Mutations in a minibinder against 3-dehydroquinate dehydratase

The binder covers a patch of its target made up of an exposed β-strand edge, the loop that follows it and one face of a neighbouring helix. The target is 3-dehydroquinate dehydratase from Alphaproteobacteria, an enzyme of the shikimate pathway, and the binder is a miniprotein of 69 residues. All complexes described here are computer models, and the binding outcomes drawn from them are predictions, not measurements.

Target sequence: MHKIWVINGPNLNLLGQRNLDHYEGQTFDELTQLLHTKAKEMDLIVECRQSNHEGDLVDWIQAAKSQVEGIIINAGGLTHTSVSIHDALEILECPKIEVHISNIYAREEFRRKSLVSPVVNGMIAGFGQKGYILALEHIKTLIKANN

Starting binder sequence: GDDDDEFIERFFKALKRLFKELDVDDKGRPIYIVLRVKDKKGRDKAIELASEILKRFPDVKAIQIEFIN

Co-folded model of the target and the binder:
């Protein structure tokens, strides 16, 4: 079984809690439970991690080298600002998939505004929370291709 | 292989209307994909299509949707 970390950056812990969104999406805890269930169906072991702190994400990316076979990352707003996360991802050699729930990056310059996208294997955006399920499927494929 | 090239050509020809943007490499394989979505039904279809694309073309760099009217 392949071990994967799903790393979520700032504000992702608030998923599904905004009153203006009328609870149309799952909460972060519900997303975590769904990911564990889907990973088990795919013969994957998933750990989900979230922090509002850039340094925590950097530390987890560094630790991934010796502990997991792939990562799925949604760095939140740090996607557009963090050279530190970019540099940590660039060093990490396992399969890496970037995910975004929203497609606010669907403007013509979207791809050029992510500091994460140049240092990962692929990016999935705008599919809502099901983008994480697509990422699980995709990273399993990438891990198997490397073996 | 040659079967992969033939499949790629037929696949994207048949689904051309679903792509808002499709960038390909020098062999016609998808690199960057933006799928057109109008509503929830279209989004469900785009999720299924994205799953098949990612399975068939693991070197895709980006896949996303754009809501249109």
């Amino acid at each position: 079984m392949h071990k994967i970390w799903v790393i979520n950056g700032p504000n992702l812990n608030l998923l599904g809690q905004r009153n203006l969104d009328h609870y149309e999406g799952q909460t972060f805890d519900e997303l975590t439970q769904l990911l564990h269930t889907k990973a088990k169906e795919m013969d994957l072991i998933v750990e989900c991690r979230q922090s509002n702190h850039e340094g925590d994400l950097v530390d987890w990316i560094q630790a991934a080298k010796s502990q997991v076979e792939g990562i799925i990352i949604n760095a939140g707003g740090l996607t557009h600002t963090s050279v530190s996360i970019h540099d940590a991802l660039e060093i990490l050699e396992c399969p890496k998939i970037e995910v975004h729930i929203s497609n606010i990056y669907a403007r013509e310059e979207f791809r050029r505004k992510s500091l994460v996208s140049p240092v990962v294997n692929g990016m999935i955006a705008g599919f809502g929370q099901k983008g994480y399920i697509l990422a699980l499927e995709h990273i399993k494929t990438l891990i198997k291709a490397n073996n | 292989g040659d079967d992969d090239d033939e499949f790629i050509e037929r696949f994207f020809k048949a689904l051309k209307r679903l792509f808002k943007e499709l960038d390909v490499d020098d062999k016609g394989r998808p690199i960057y994909i933006v799928l057109r979505v109008k509503d929830k039904k279209g989004r469900d279809k785009a999720i299924e299509l994205a799953s098949e694309i990612l399975k068939r073309f693991p070197d895709v760099k980006a896949i996303q949707i754009e809501f249109i009217n």

In the starting design, the binder's third strand and the loop before it run along the target's strand edge. Binder residues Lys61, Ile63 and Ile65 form a ladder of backbone hydrogen bonds with target Met123 and Ala125. The binder's second helix lies alongside, where Arg43, Ile47 and Ala50 meet target Phe127, Ser51 hydrogen-bonds to target Glu137, and Leu54 rests against target Ile124 and His138. Each variant is made from, and compared with, the best design so far.

Ile65Leu, in the binder's third strand, is predicted to improve binding. Both residues make backbone hydrogen bonds to target Asn103 and Ala125 and lie against Gly126 and Phe127, so the contacts do not explain the gain. Leucine branches one carbon farther from the backbone and may fit this loop more comfortably. The mutation is carried forward.

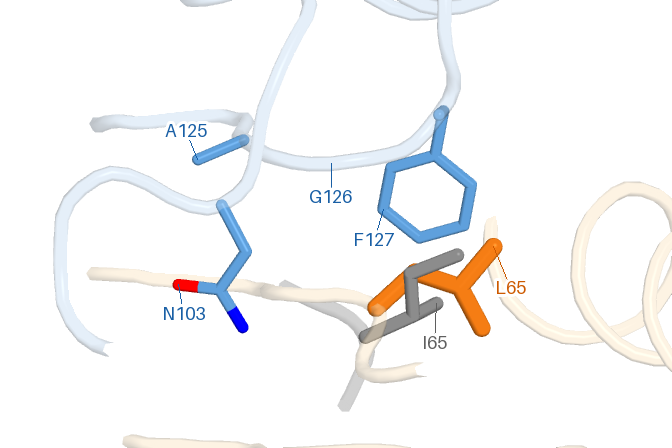
Ile65Leu beside target Asn103, Ala125, Gly126 and Phe127, with the old side chain in gray, the new one in orange and target residues in blue. Throughout, dashed lines are the polar contacts of just the one model drawn; the text goes by what most predictions agree on, which may be fewer bonds.

Ile63Tyr, in the same strand, is predicted to impair binding severely. Ile63 pairs its backbone with target Met123 and Ala125 and sets its side chain against Ile124 and Phe127. With tyrosine, the binder cannot be placed reliably on the target. A large ring tipped with a hydroxyl is probably a poor match for this hydrophobic space, and isoleucine stays.

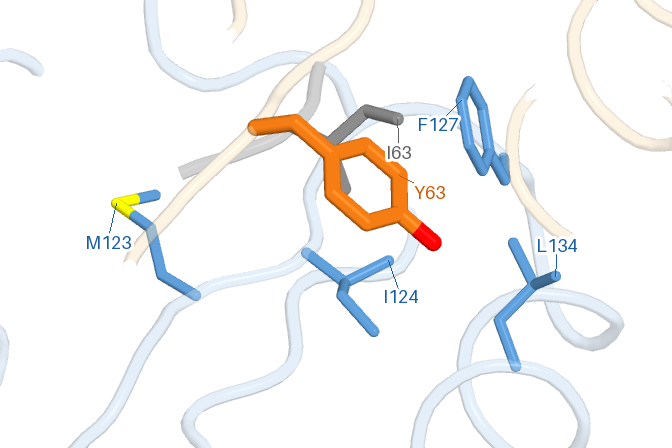
Ile63Tyr with target Met123, Ile124, Phe127 and Leu134.

Lys55Thr, in the second helix, is predicted to improve binding. The lysine only grazes target Thr141, whereas threonine rests against Glu137 and makes a backbone hydrogen bond to Thr141. The adjacent binder residue, Leu54, also gains contact with target Leu134 and backbone hydrogen bonds to His138 and Thr141. The shorter side chain may let the two helices settle closer together. The best design so far now carries Ile65Leu + Lys55Thr.

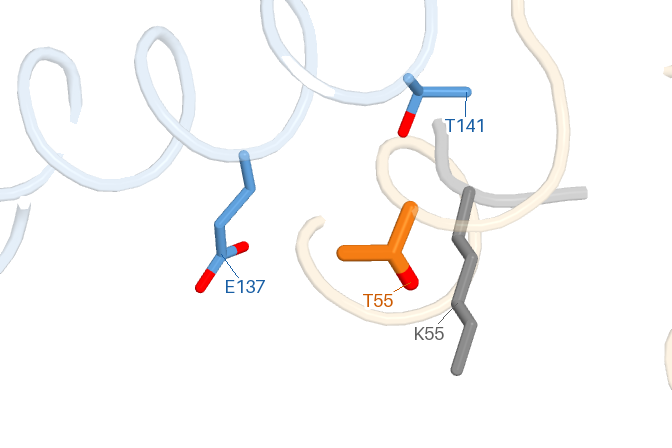
Lys55Thr next to target Glu137 and Thr141.

Ala62Met, in the third strand, leaves predicted binding about the same. Methionine touches target Met123 as alanine does, while binder Gln64 loses its own contact with that residue. The longer side chain may simply take over surface that its neighbour already covers, and it is not adopted.

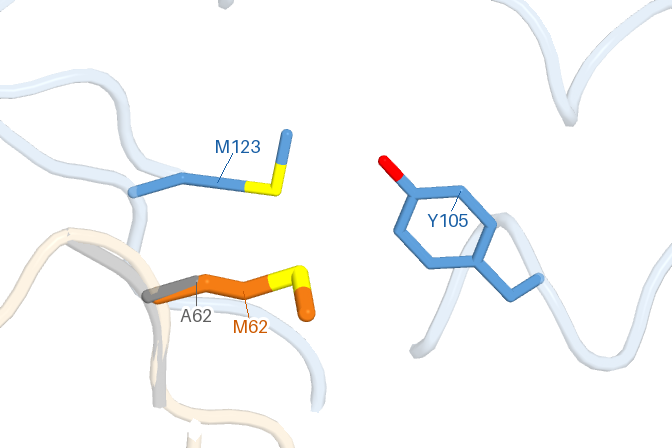
Ala62Met near target Tyr105 and Met123.

Lys61Arg, in the loop before that strand, is predicted to have little effect on binding. Either residue holds target Met123 through a hydrogen bond between the two backbones, and the exchange preserves a long, positively charged side chain. Lysine is retained.

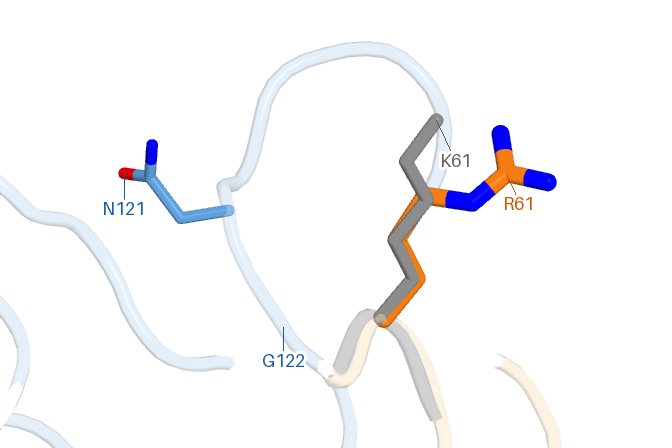
Lys61Arg alongside target Asn121 and Gly122.

With Ile63Asn, binding is predicted to be greatly impaired. The strand pairing and the contacts with target Ile124 and Phe127 give way to a complex whose arrangement is uncertain. Asparagine is close to isoleucine in size but polar. Together with the tyrosine result, this suggests that the position needs a side chain that is both compact and nonpolar.

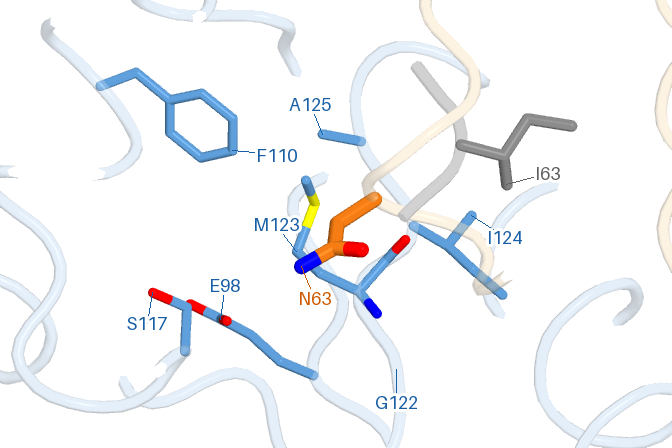
Ile63Asn, superimposed on the earlier design's pose, among target residues including Met123, Ile124 and Ala125.

Gln64Asp, also in the third strand, is predicted to impair binding sharply. In the best design so far, Gln64 lies against target Met123; aspartate touches Tyr105 instead. Its shorter, charged side chain plausibly covers the methionine less well and is harder to shield from water at the interface. Glutamine stays.

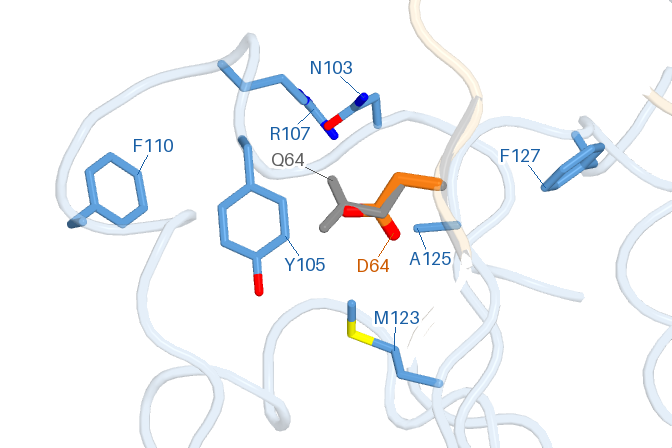
Gln64Asp and the surrounding target residues, including Asn103, Tyr105, Met123 and Ala125.

Glu21Asn, in the binder's first strand, is predicted to impair binding. Neither residue has a lasting contact with the target. Elsewhere, binder Leu35 gains contact with target Phe127, and binder Lys61 gains a hydrogen bond to the backbone of target Val120. These additions do not account for the setback, which may arise within the binder itself.

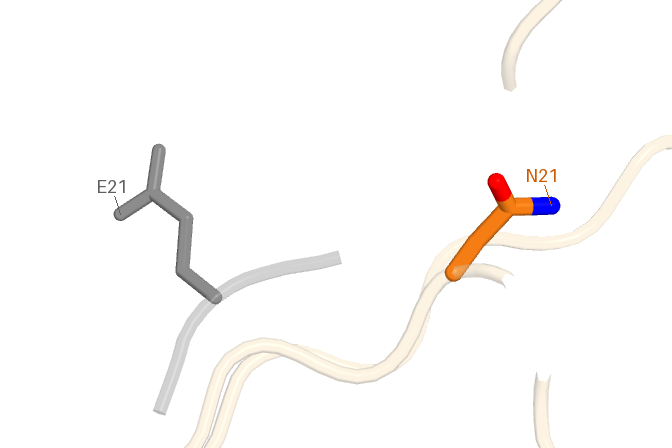
Glu21Asn, with the old binder overlaid on the new pose and no target residue near enough to draw.

Val60Ile, in the loop between the second helix and third strand, is expected to weaken binding. Valine makes a backbone hydrogen bond to target His138, whereas isoleucine merely leans against the histidine. The extra carbon may shift the loop enough to break that bond, and valine is kept.

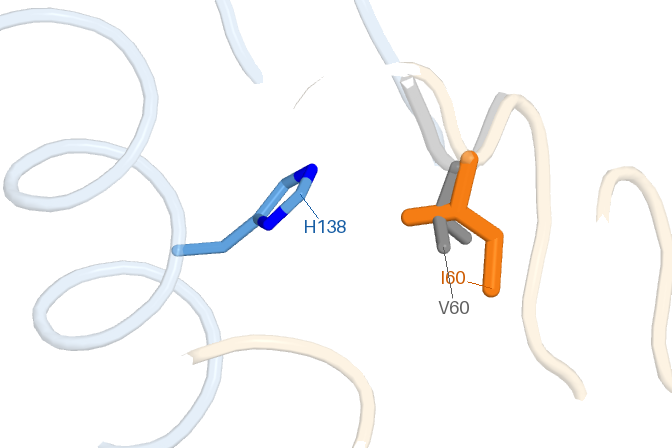
Val60Ile beside target His138.

Leu54Ala, in the second helix, is predicted to impair binding greatly. Leucine spans target Ile124, Leu134 and His138, linking the target's strand and helix. Alanine keeps the backbone hydrogen bonds to His138 and Thr141, but its side chain reaches only His138. Binder Thr55, Val60 and Ile63 also lose their respective interactions with target Glu137, His138 and Ile124. New hydrogen bonds from binder Lys61 to the backbone of target Ser117 and Val120 apparently cannot make up for the lost hydrophobic bulk.

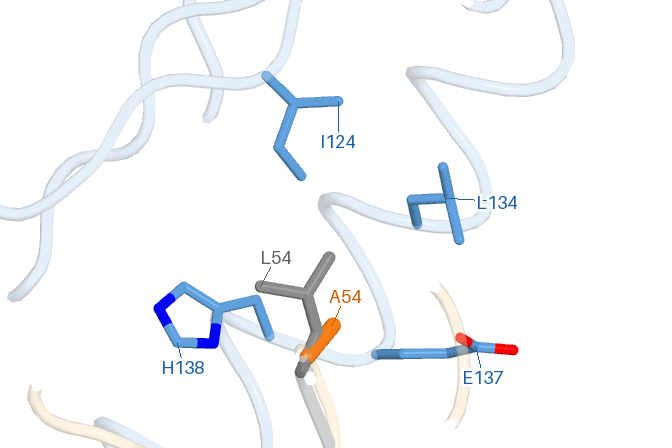
Leu54Ala facing target Ile124, Leu134, Glu137 and His138.

Tyr32Phe, in the second strand, makes no appreciable difference to predicted binding. Tyrosine just brushes target Arg111, and phenylalanine has no consistent partner on the target. The salt bridge between binder Arg43 and target Glu24 also disappears, which suggests that neither this bridge nor the tyrosine hydroxyl is essential. The mutation is not carried forward.

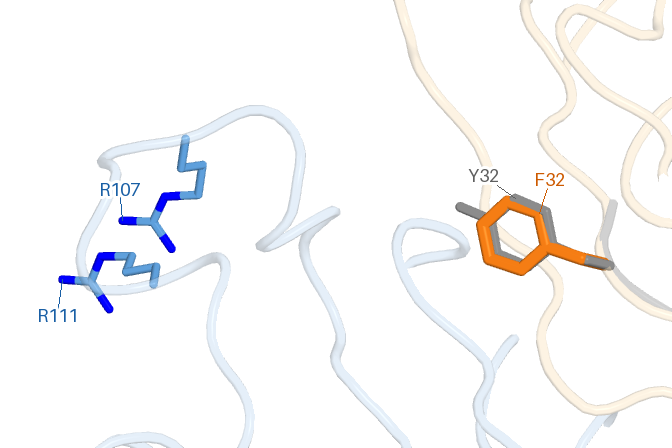
Tyr32Phe near target Arg107 and Arg111.

For Ala50Asn, in the second helix, the prediction is a large loss of binding. The alanine methyl group nestles against target Phe127 and Leu134, and the variant has no dependable binding geometry. A larger, polar amide probably finds neither room nor hydrogen-bond partners between these nonpolar side chains.

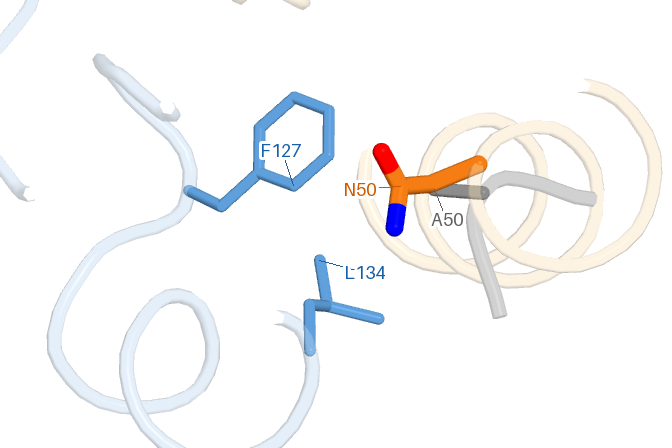
Ala50Asn with target Phe127 and Leu134.

Arg43Thr, earlier in the same helix, is predicted to impair binding strongly. Arginine forms a salt bridge with target Glu24 and a hydrogen bond to the backbone of Phe127. Threonine maintains no target contact, although binder Lys61 gains a hydrogen bond to the backbone of target Val120. Because Tyr32Phe loses the salt bridge without penalty, arginine's reach to the Phe127 backbone may be the more important feature.

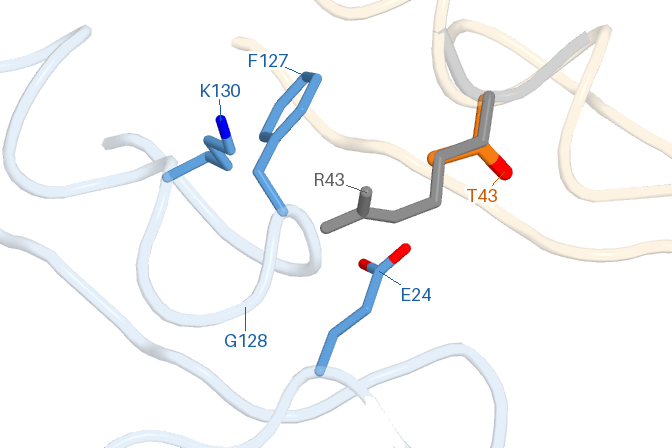
Arg43Thr with target Glu24, Phe127, Gly128 and Lys130.

Leu54Ile is predicted to impair binding by a wide margin. Isoleucine touches target Leu134, Glu137 and His138 but gives up Ile124 and the backbone hydrogen bonds to His138 and Thr141. Binder Thr55 loses its hold on target Glu137 and Thr141, and binder Pro58 trades contact with target Ala145 for a backbone hydrogen bond to His138. Binder Ile47 gains contact with target Phe127. Since the side-chain volume is unchanged, the likely cause is shape, with a branch next to the backbone altering how the helix sits.

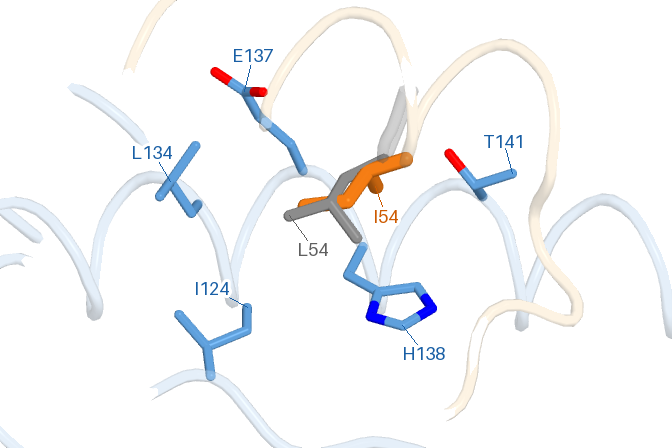
Leu54Ile among target Ile124, Leu134, Glu137, His138 and Thr141.

Leu54Val is predicted to impair binding, though less than alanine or isoleucine at this position. Valine retains the contacts with target Leu134 and His138 and the backbone hydrogen bonds, which may limit the damage. It falls short of target Ile124, however, and binder Thr55 no longer meets target Glu137.

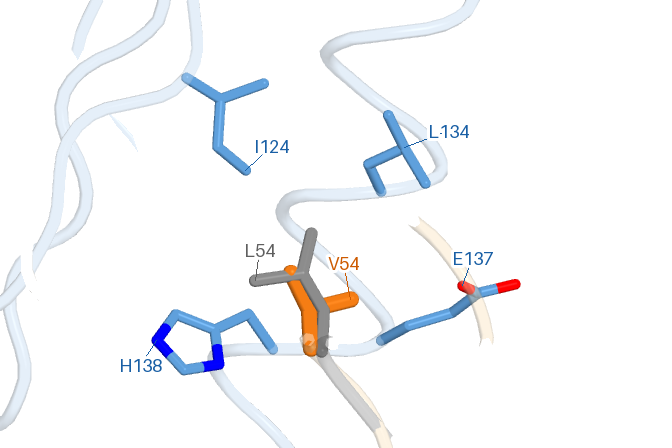
Leu54Val opposite target Ile124, Leu134, Glu137 and His138.

Ala46Phe, in the second helix, brings a steep drop in predicted binding. Alanine makes only a glancing contact with target Phe127, and with phenylalanine the binder's position on the target is unresolved. The ring may crowd the binder's own fold or displace the helix, but there are no reliable contacts to confirm either explanation.

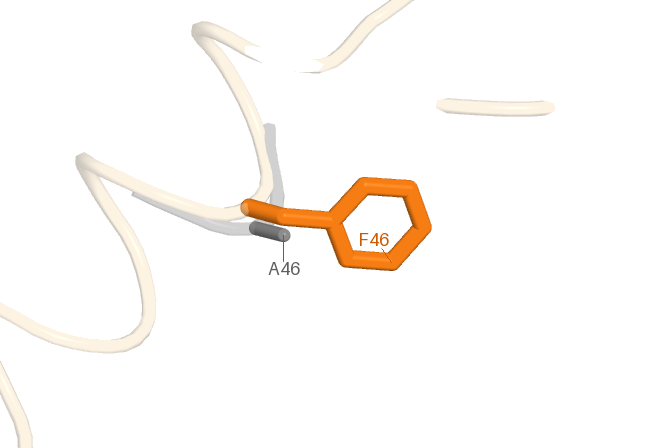
Ala46Phe, with no target residue close enough to be shown.

Leu54Met is predicted to impair binding severely. Methionine keeps leucine's contacts with target Ile124, Leu134 and His138, as well as its backbone hydrogen bonds. The only contact lost is between binder Thr55 and target Glu137, a loss shared by every replacement of Leu54 that hardly explains so large an effect. A flexible, unbranched chain may fill the site less snugly than leucine.

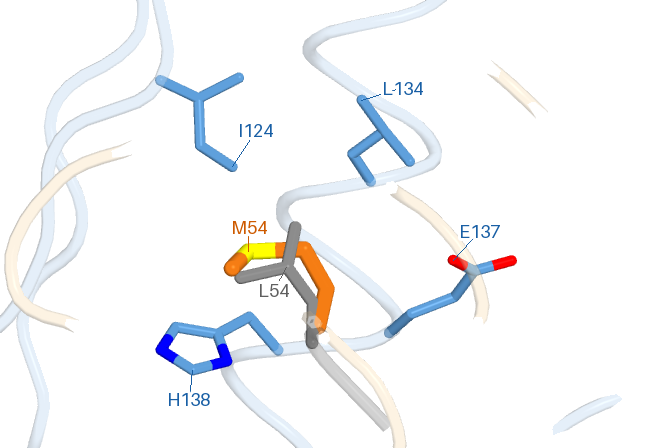
Leu54Met beside target Ile124, Leu134, Glu137 and His138.

Lys61Thr is predicted to impair binding greatly. The backbone hydrogen bond with target Met123 persists, so the contacts leave the result unexplained. Given that arginine is tolerated, this loop position may favor a long, positively charged side chain or accommodate β-branching poorly.

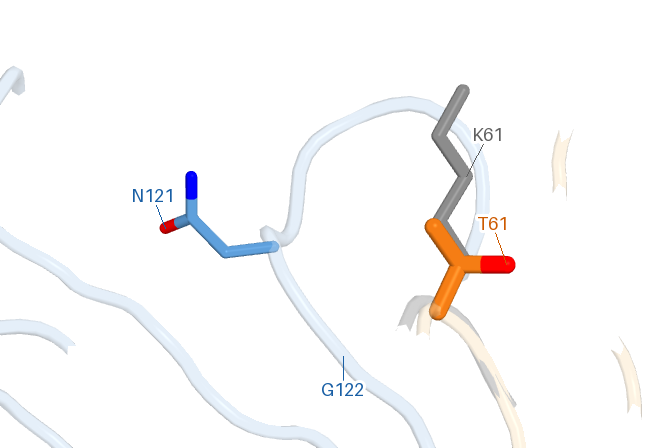
Lys61Thr near target Asn121 and Gly122.

The best design overall carries Ile65Leu + Lys55Thr. It is predicted to bind far better than the starting design, and its interface is modelled with confidence.

Final binder sequence: GDDDDEFIERFFKALKRLFKELDVDDKGRPIYIVLRVKDKKGRDKAIELASEILTRFPDVKAIQLEFIN

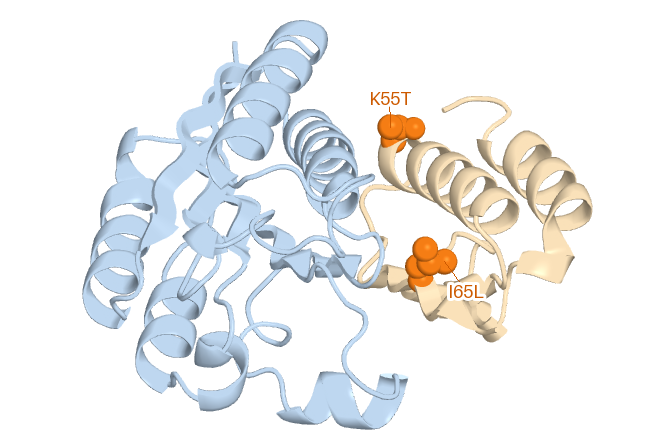
The whole final complex, with the target in pale blue, the binder in pale orange and the side chains introduced by Ile65Leu + Lys55Thr as orange spheres.

For this target, the predictions favor a binder that pairs a strand with the backbone of Met123 and Ala125 and covers Ile124, Phe127 and Leu134 with closely fitted nonpolar side chains. Along the binder's strand, they favor isoleucine at 63, glutamine over aspartate at 64, and leucine over isoleucine at 65. Along its helix, they favor arginine at 43 to reach the target's Phe127 backbone, small alanines at 46 and 50, leucine at 54 to span target Ile124, Leu134 and His138, and threonine over lysine at 55. The connecting loop does best with valine at 60 and lysine or arginine at 61, while positions 32 and 62 tolerate the changes tried. The predictions argue against bulk at 46, larger or polar side chains at 50 and 63, shortening the basic residues at 43 and 61, and replacing Leu54 even with a similar hydrophobic residue.